Engineer: Which surface of the target, a Streptomyces carrier domain-containing protein, does this nanobody cover?

Target: MNHTQASSASPLGGTDREAAAGRPAAGAVTGWVVAFLAEILDISPDEIDPTTPLDELGVDSATTLVLCAGLAARFGIPVRPRDVLDHFTADALGRHLAAALPAGV

Starting binder: EVQLVESGGGVVQPGRSLRLSCAASGFTLSNYEIHWVRQAPGKGLEWIGNINSGGTTKYNPSLKSLVTISRDDSTNTLYLQMNSLRAEDTAIYYCARMADEDDEVEDGYYWGKGTLVTVSS

Here is the predicted structure of the unmutated complex.
Amino acid sequence: MNHTQASSASPLGGTDREAAAGRPAAGAVTGWVVAFLAEILDISPDEIDPTTPLDELGVDSATTLVLCAGLAARFGIPVRPRDVLDHFTADALGRHLAAALPAGV
Amino acid sequence: EVQLVESGGGVVQPGRSLRLSCAASGFTLSNYEIHWVRQAPGKGLEWIGNINSGGTTKYNPSLKSLVTISRDDSTNTLYLQMNSLRAEDTAIYYCARMADEDDEVEDGYYWGKGTLVTVSS
């Protein structure tokens, strides 16, 4: 007999979180967004404050398109311009993307 | 209805030049900033450049010596001139415009369907 004689209440109540075990924390996704922004903008990641509005970092409608496509390719999920436009800091975008990532990304 | 239609793609030999067109309908091109973007097979999008409402162009620094964007307001058509084409320029080429705030556009931009350029010897 295995050691699990569980009642109807399972100790695995956080199954979405565990099924998304490969899902990085929002802070880790923000870090990836910052690194990618640094690459696109050709600046040091240390120059990017994750709470600065993206337009103040030099992200315009052109860079928005680059960011969408690059992040979609990196994470294997659709990232639309609307996703960036509605979450207009690296931190906000990172939180948004972390919530959208499937398990195992 | 806002539409963008790219054309002029095809198979070309390395070293040749090619001009792509983007015909706009449903809006006046000279009132908007319009972008050229490309996507190579298995790669992410690459921004090529744009032209703003005043006719000022900006370019991706890595492509600046190879491309020129222009606009013909009388035909409401945007152009991308590409020179000295290389195999790495093989891609689907798109023109795109940011949607207005009150437009109900799913991704925030209007896109064309793209035109395929294949650079092959």
């Amino acid at each position: 007999m295995n050691h699990t004689q569980a009642s109807s209440a399972s100790p695995l109540g956080g199954t979405d979180r565990e099924a998304a075990a490969g899902r990085p924390a929002a802070g880790a996704v923000t870090g990836w967004v910052v690194a990618f922004l640094a690459e696109i903008l050709d600046i040091s990641p240390d120059e990017i404050d994750p709470t600065t509005p993206l337009d103040e970092l030099g992200v315009d409608s052109a860079t928005t398109l680059v960011l969408c496509a690059g992040l979609a390719a990196r994470f294997g999920i659709p990232v639309r311009p609307r996703d960036v436009l509605d979450h207009f800091t690296a931190d906000a975008l990172g939180r948004h993307l972390a919530a959208a990532l499937p398990a195992g990304v | 209805e806002v539409q963008l239609v790219e054309s002029g793609g095809g198979v070309v030999q390395p070293g040749r030049s090619l001009r792509l067109s983007c015909a706009a309908s449903g809006f006046t091109l000279s009132n908007y900033e319009i972008h050229w973007v490309r996507q190579a097979p298995g790669k992410g999008l690459e921004w090529i450049g744009n032209i703003n409402s005043g006719g000022t162009t900006k370019y991706n620094p890595s492509l600046k010596s190879l491309v020129t964007i222009s606009r013909d307001d009388s035909t409401n058509t945007l152009y991308l001139q590409m020179n000295s084409l290389r195999a790495e320029d093989t891609a689907i080429y798109y023109c795109a415009r940011m949607a207005d705030e009150d437009d109900e556009v799913e991704d925030g931009y209007y896109w064309g369907k793209g035109t395929l350029v294949t650079v092959s010897s």

Analyst: A mostly helical patch, around Ser61 to Ala69 and Pro81 to Leu85. The binder meets it with framework residues and its CDR1 and CDR3 loops, numbered sequentially along the chain. All structures and binding effects here are computed and would need confirming by experiment.

Engineer: Tell me if changing the binder's tyrosine 109 to arginine compromises binding.

Analyst: Yes, predicted binding is severely compromised. In CDR3, Tyr109 hydrogen-bonds to the target's Ser61 backbone and packs against Ser61, Thr64, Leu65 and Pro81. The variant has no reliable pose, perhaps because this largely nonpolar site accommodates charge poorly.

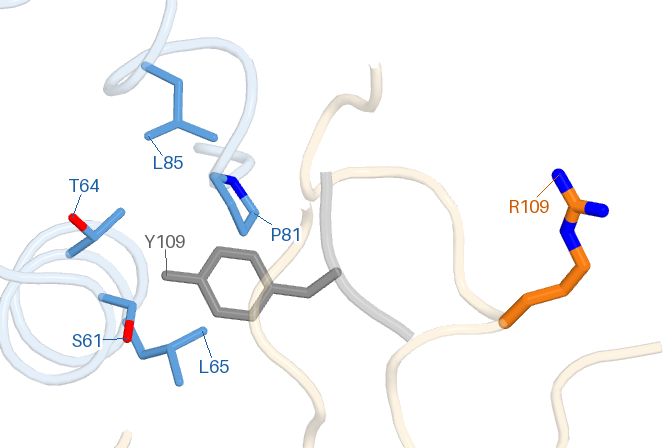
Tyrosine 109 to arginine, overlaid on the earlier pose, with the old side chain gray, the new orange, and target residues including Leu65 and Pro81 blue. Throughout, dashed lines are the polar contacts of just the one model drawn; the text goes by what most predictions agree on, which may be fewer bonds.

Engineer: If we changed histidine 35 to leucine and valine 105 to glutamate, would binding suffer?

Analyst: Yes, it is expected to suffer badly. His35 in CDR1 hydrogen-bonds to target Ser61, which leucine's side chain cannot do, while Val105 in CDR3 only grazes target Arg82. No dependable complex emerges, and neither substitution can be singled out.

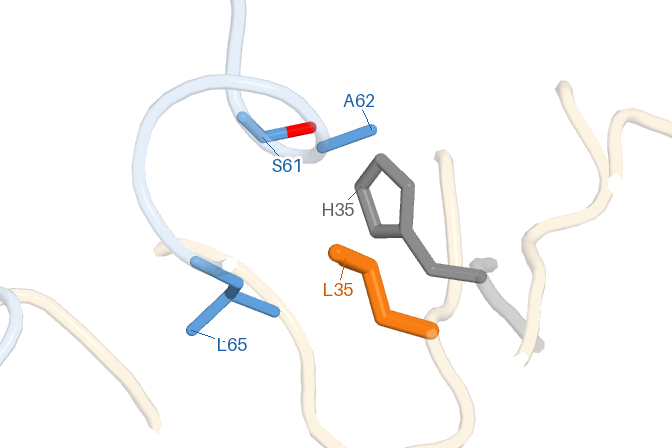
Histidine 35 to leucine, beside target Ser61, Ala62 and Leu65.

Engineer: Histidine 35 to asparagine with glycine 108 to aspartate: good idea or bad for binding?

Analyst: Bad, by prediction; binding drops sharply. His35 rests against target Ser61, Ala62 and Leu65, and Gly108 in CDR3 brushes Arg82. The variant's placement is too uncertain for contacts to explain the drop.

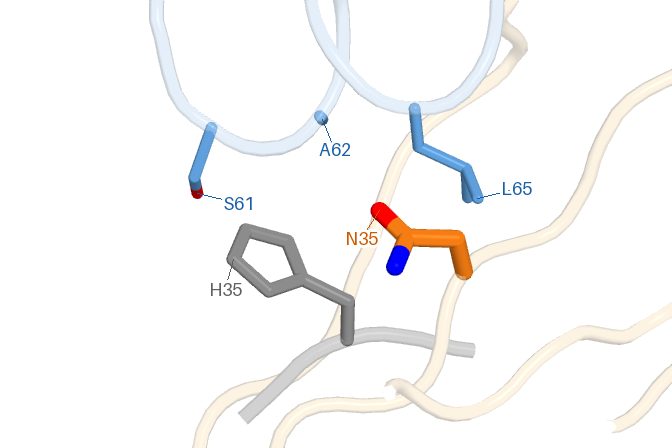
Histidine 35 to asparagine, beside target Ser61, Ala62 and Leu65.

Engineer: Is binding lost with histidine 35 to asparagine alone?

Analyst: No, predicted binding improves, and this becomes the parent for further substitutions. Asn35 keeps the hydrogen bond to target Ser61 and the Leu65 contact, giving up Ala62. A smaller polar group may fit better. This also implicates Asp108 in the previous loss.

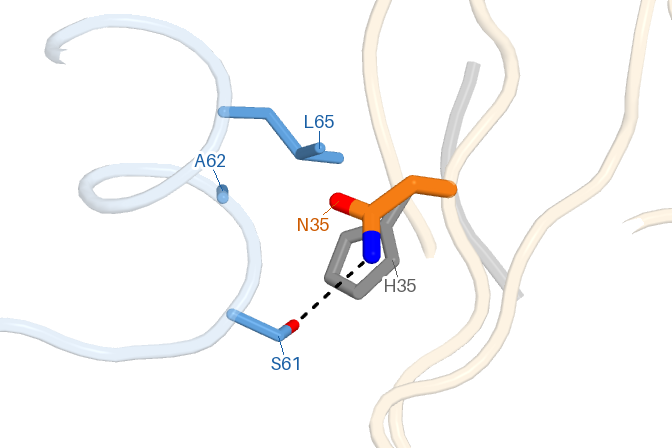
Histidine 35 to asparagine alone, with target Ser61, Ala62 and Leu65.

Engineer: Pick the word for binding with asparagine 35 to glutamate, valine 105 to threonine and aspartate 107 to asparagine: stronger or weaker?

Analyst: Much weaker, as modelled. The parent's Asn35 hydrogen-bonds to target Ser61, while Val105 and Asp107 in CDR3 hold Arg82 through backbone hydrogen bonds. The variant finds no convincing pose. A charge near target Leu65 could be costly, though any of the three may contribute.

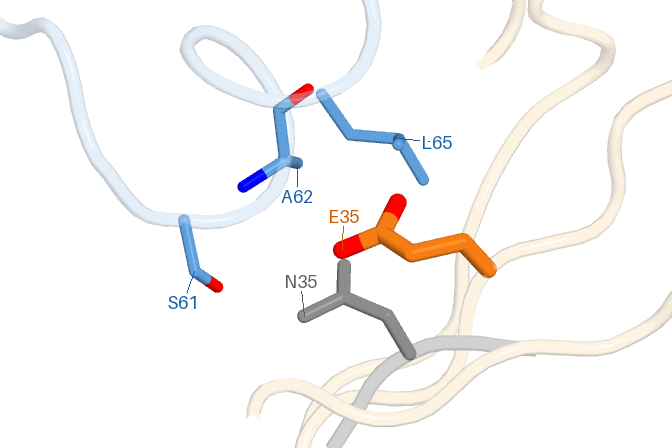
Asparagine 35 to glutamate, near target Ser61, Ala62 and Leu65.

Engineer: Tell me if methionine 98 to serine, valine 105 to glutamate and aspartate 107 to glutamine compromise binding.

Analyst: Yes, computed binding falls far below the parent's, with no trustworthy pose. Serine may be too short to replace Met98, in CDR3, against target Ser61, but both residues that bond to Arg82 also change, so the cause is unresolved.

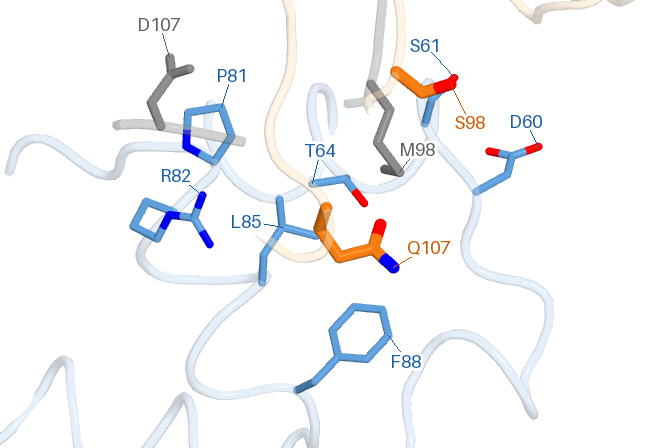
Aspartate 107 to glutamine and methionine 98 to serine, overlaid on the parent's pose near target Ser61, Pro81 and Arg82.

Engineer: If we changed isoleucine 34 to valine, methionine 98 to glutamine and tyrosine 109 to phenylalanine, would binding suffer?

Analyst: No, it is predicted to improve, and all three carry forward. Phe109 loses the hydrogen bond to target Ser61 yet keeps the ring's packing, including Leu65, Pro81 and Leu85, so the hydroxyl seems dispensable. Residue 98 shifts from target Ser61 to Leu85, and residue 34 in CDR1 makes no steady contact either way. The gain belongs to the set.

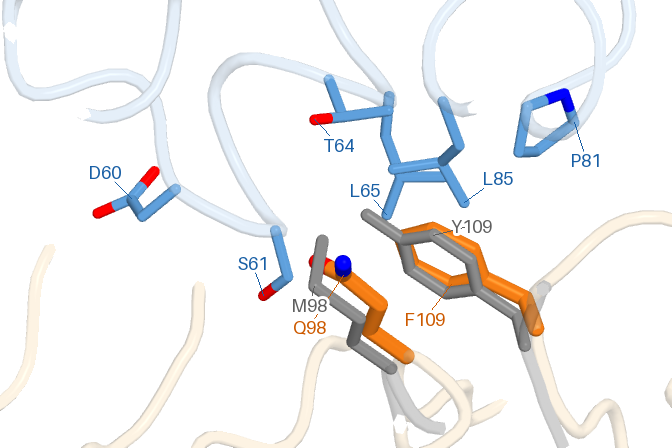
Tyrosine 109 to phenylalanine and methionine 98 to glutamine, with target Ser61, Leu65, Pro81 and Leu85.

Engineer: Glutamate 33 to aspartate with glycine 108 to arginine: good idea or bad?

Analyst: Good; predicted affinity rises, making this the parent. Where glycine hardly reached the target, Arg108 lies against Arg82 and Leu85 and forms a salt bridge with Asp86. In CDR1, Asp33 loses glutamate's hydrogen bonds to target Ser61 and its packing against Asp60, whose like charge stays close. Binder Gln98 gains contact with Ser61. Arginine plausibly drives the gain, but is not tested alone.

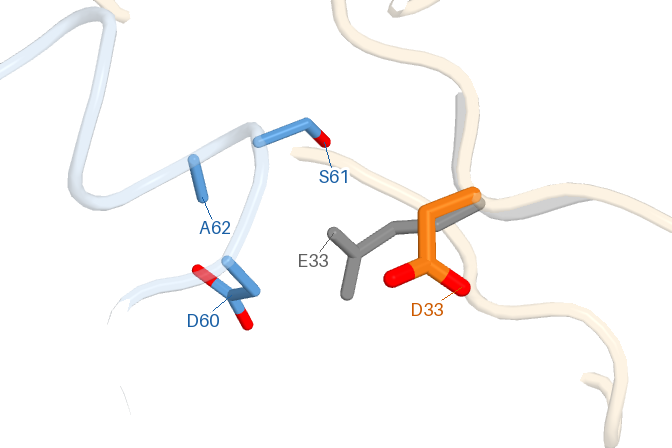
Glutamate 33 to aspartate, near target Asp60, Ser61 and Ala62.

Engineer: Is binding lost with aspartate 107 to leucine?

Analyst: Yes, modelled binding declines steeply. Asp107 touches target Pro81 and pairs backbone to backbone with Arg82; with leucine, no pose is secure. Leucine has the same backbone groups, which suggests the side chain matters, perhaps through its charge.

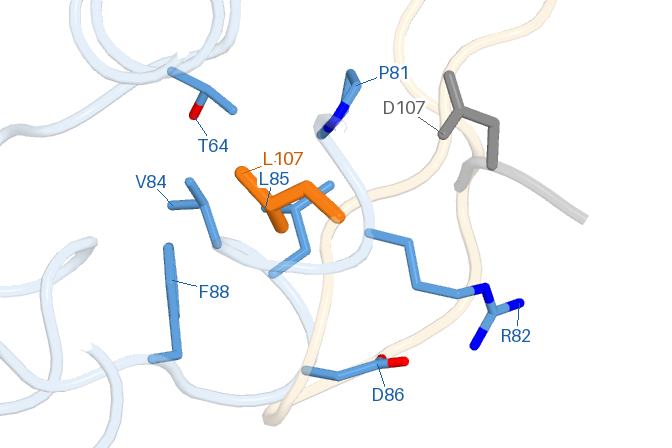
Aspartate 107 to leucine, overlaid on the parent's pose near target Pro81 and Arg82.

Engineer: Stronger or weaker with aspartate 33 to alanine, glutamine 98 to tyrosine and phenylalanine 109 to threonine?

Analyst: Far weaker, in the prediction. Alanine removes a like charge near target Asp60, but threonine cannot match the ring's coverage of Leu65, Pro81 and Leu85, and tyrosine might crowd Ser61. Without a settled pose, these remain guesses.

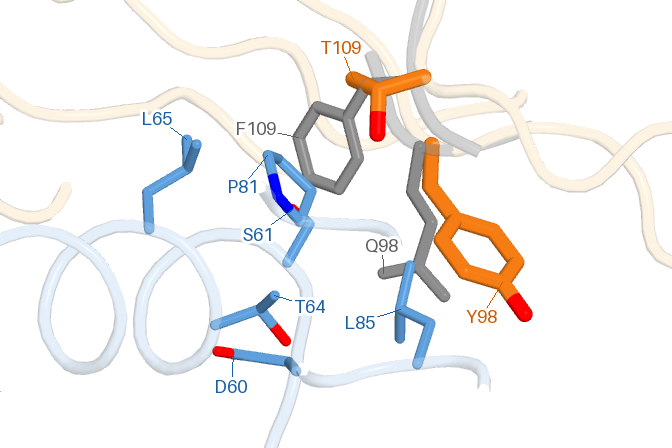
Glutamine 98 to tyrosine and phenylalanine 109 to threonine, overlaid on the parent's pose near target Ser61, Leu65 and Leu85.

Engineer: Tell me if asparagine 35 to leucine, asparagine 50 to serine and glutamine 98 to arginine compromise binding.

Analyst: Yes, a large loss is predicted, and the pose is uncertain. Leucine again removes a hydrogen bond to target Ser61, and arginine brings charge where Gln98 met Leu85. Asn50 in CDR2 only skims target Ala62. Their effects cannot be separated.

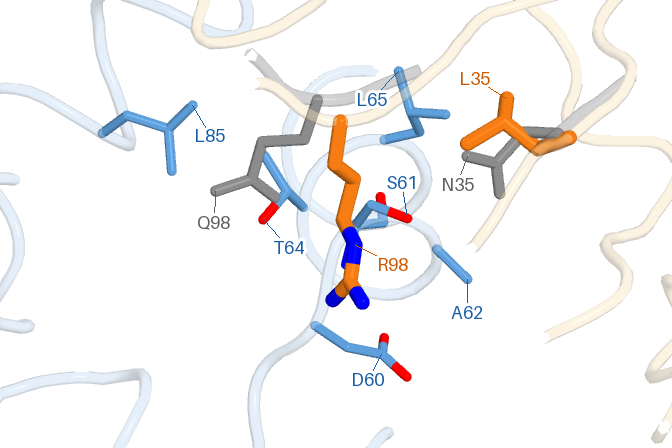
Glutamine 98 to arginine and asparagine 35 to leucine, overlaid on the parent's pose near target Ser61, Leu65 and Leu85.

Engineer: If we changed aspartate 107 to asparagine, arginine 108 to glycine and phenylalanine 109 to tyrosine, would binding suffer?

Analyst: Yes, computed binding suffers greatly, leaving no clear arrangement. Glycine forfeits the salt bridge to target Asp86. Still, Gly108 and Tyr109 both appeared in earlier parents, so suspicion also falls on Asn107.

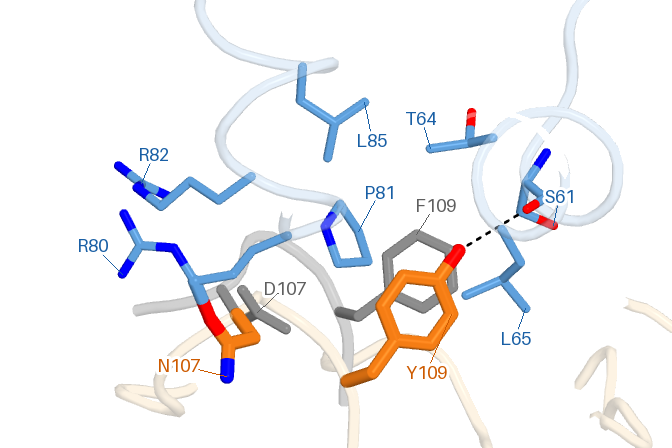
Phenylalanine 109 to tyrosine and aspartate 107 to asparagine, with target Leu65, Pro81 and Arg82.

Engineer: Arginine 108 to glutamate with phenylalanine 109 to leucine: good idea or bad?

Analyst: Bad; expected affinity plunges. Glutamate could repel target Asp86, arginine's partner, and leucine offers less surface than the ring to Leu65, Pro81 and Leu85. There is no credible pose to show which matters more.

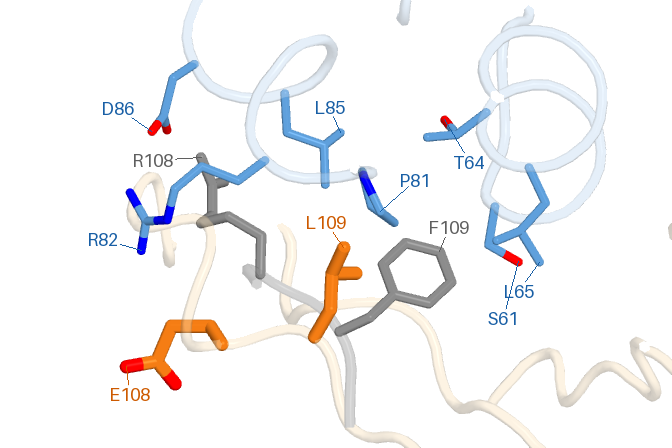
Phenylalanine 109 to leucine and arginine 108 to glutamate, overlaid on the parent's pose near target Leu65, Leu85 and Asp86.

Engineer: Is binding lost with aspartate 107 to asparagine alone?

Analyst: Yes, predicted binding declines heavily. Asn107 keeps the backbone bond to target Arg82 and trades contact with Pro81 for Arg80 and Arg82. That hardly explains so large a loss. Since the shapes are similar, the missing negative charge near those arginines is a likely cause.

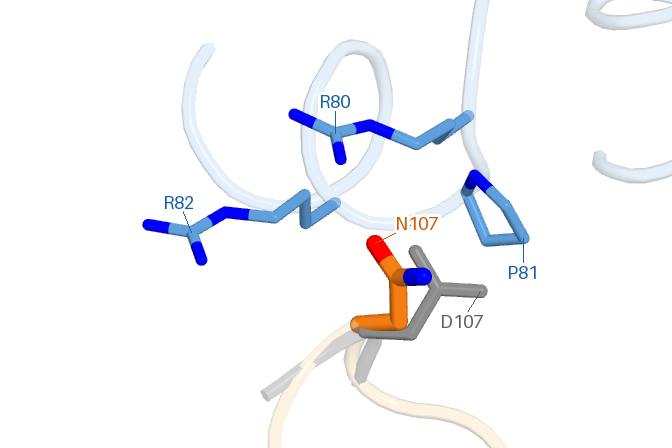
Aspartate 107 to asparagine, with target Arg80, Pro81 and Arg82.

Engineer: Stronger or weaker with glutamine 98 to valine, aspartate 107 to glutamate and phenylalanine 109 to methionine?

Analyst: Much weaker, as computed, with no firm placement. Glutamate keeps the charge near target Arg82 but adds length, while the other substitutions replace side chains lying against Ser61 and Leu85. Keeping that charge is apparently insufficient in this combination.

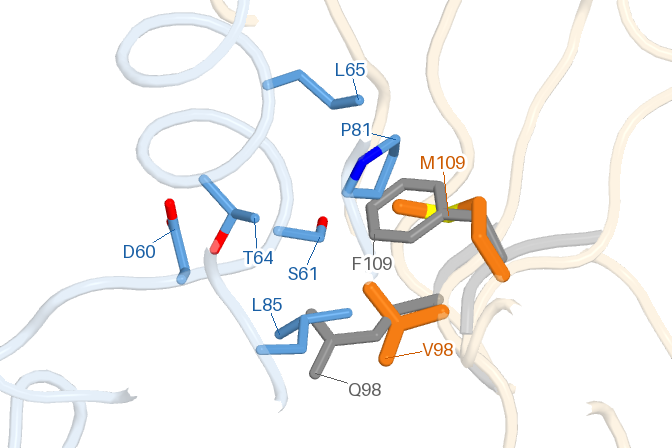
Phenylalanine 109 to methionine and glutamine 98 to valine, with target Ser61, Leu65 and Leu85.

Engineer: Tell me if aspartate 33 to phenylalanine and arginine 108 to leucine compromise binding.

Analyst: Yes, modelled binding is far poorer and the pose doubtful. Leucine cannot form the salt bridge with target Asp86, and phenylalanine may be too bulky near Asp60. Either could be responsible.

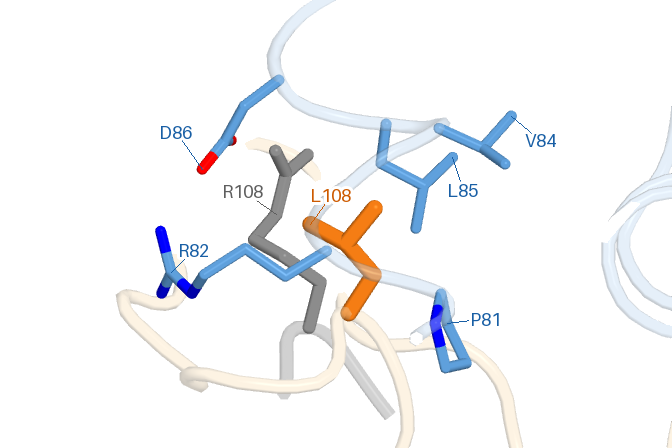
Arginine 108 to leucine, overlaid on the parent's pose near target Arg82, Leu85 and Asp86.

Engineer: Which design comes out best?

Analyst: The parent carrying Asp33, Val34, Asn35, Gln98, Arg108 and Phe109. It is predicted to bind far better than the start, with a confidently modelled interface.

Its sequence: EVQLVESGGGVVQPGRSLRLSCAASGFTLSNYDVNWVRQAPGKGLEWIGNINSGGTTKYNPSLKSLVTISRDDSTNTLYLQMNSLRAEDTAIYYCARQADEDDEVEDRFYWGKGTLVTVSS

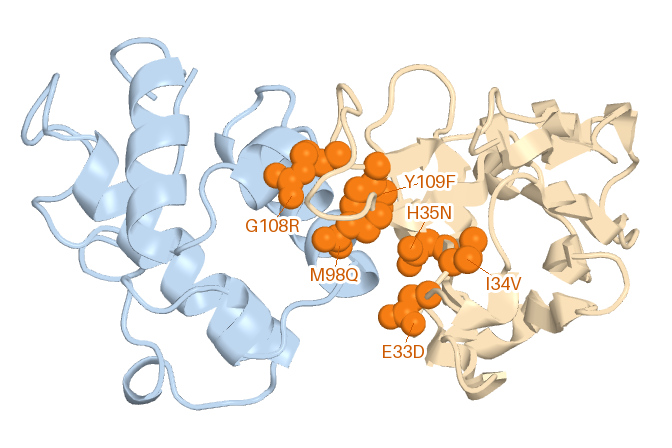
The final complex, with the target pale blue, the binder pale orange and the substituted side chains as orange spheres.

Engineer: So what does this target want from a binder?

Analyst: The predictions favor aspartate at binder position 107 beside the target's arginines, arginine at 108 reaching Asp86, and an aromatic ring at 109 over Leu65, Pro81 and Leu85. Binder residues 105 to 107 hold Arg82 through backbone hydrogen bonds. Position 35 seems to suit a small, neutral hydrogen-bonding partner for Ser61, and glutamine fits at 98. Around these, the binder's Trp47 and Trp111 cover Leu65 and its Lys58 pairs with Asp60, though none of those three is varied.

The clearest things to avoid are asparagine or leucine at 107, an acid at 108 and arginine at 109. Other nonaromatic residues at 109, and leucine or glutamate at 35, also look unfavorable, but that evidence comes only from combined substitutions.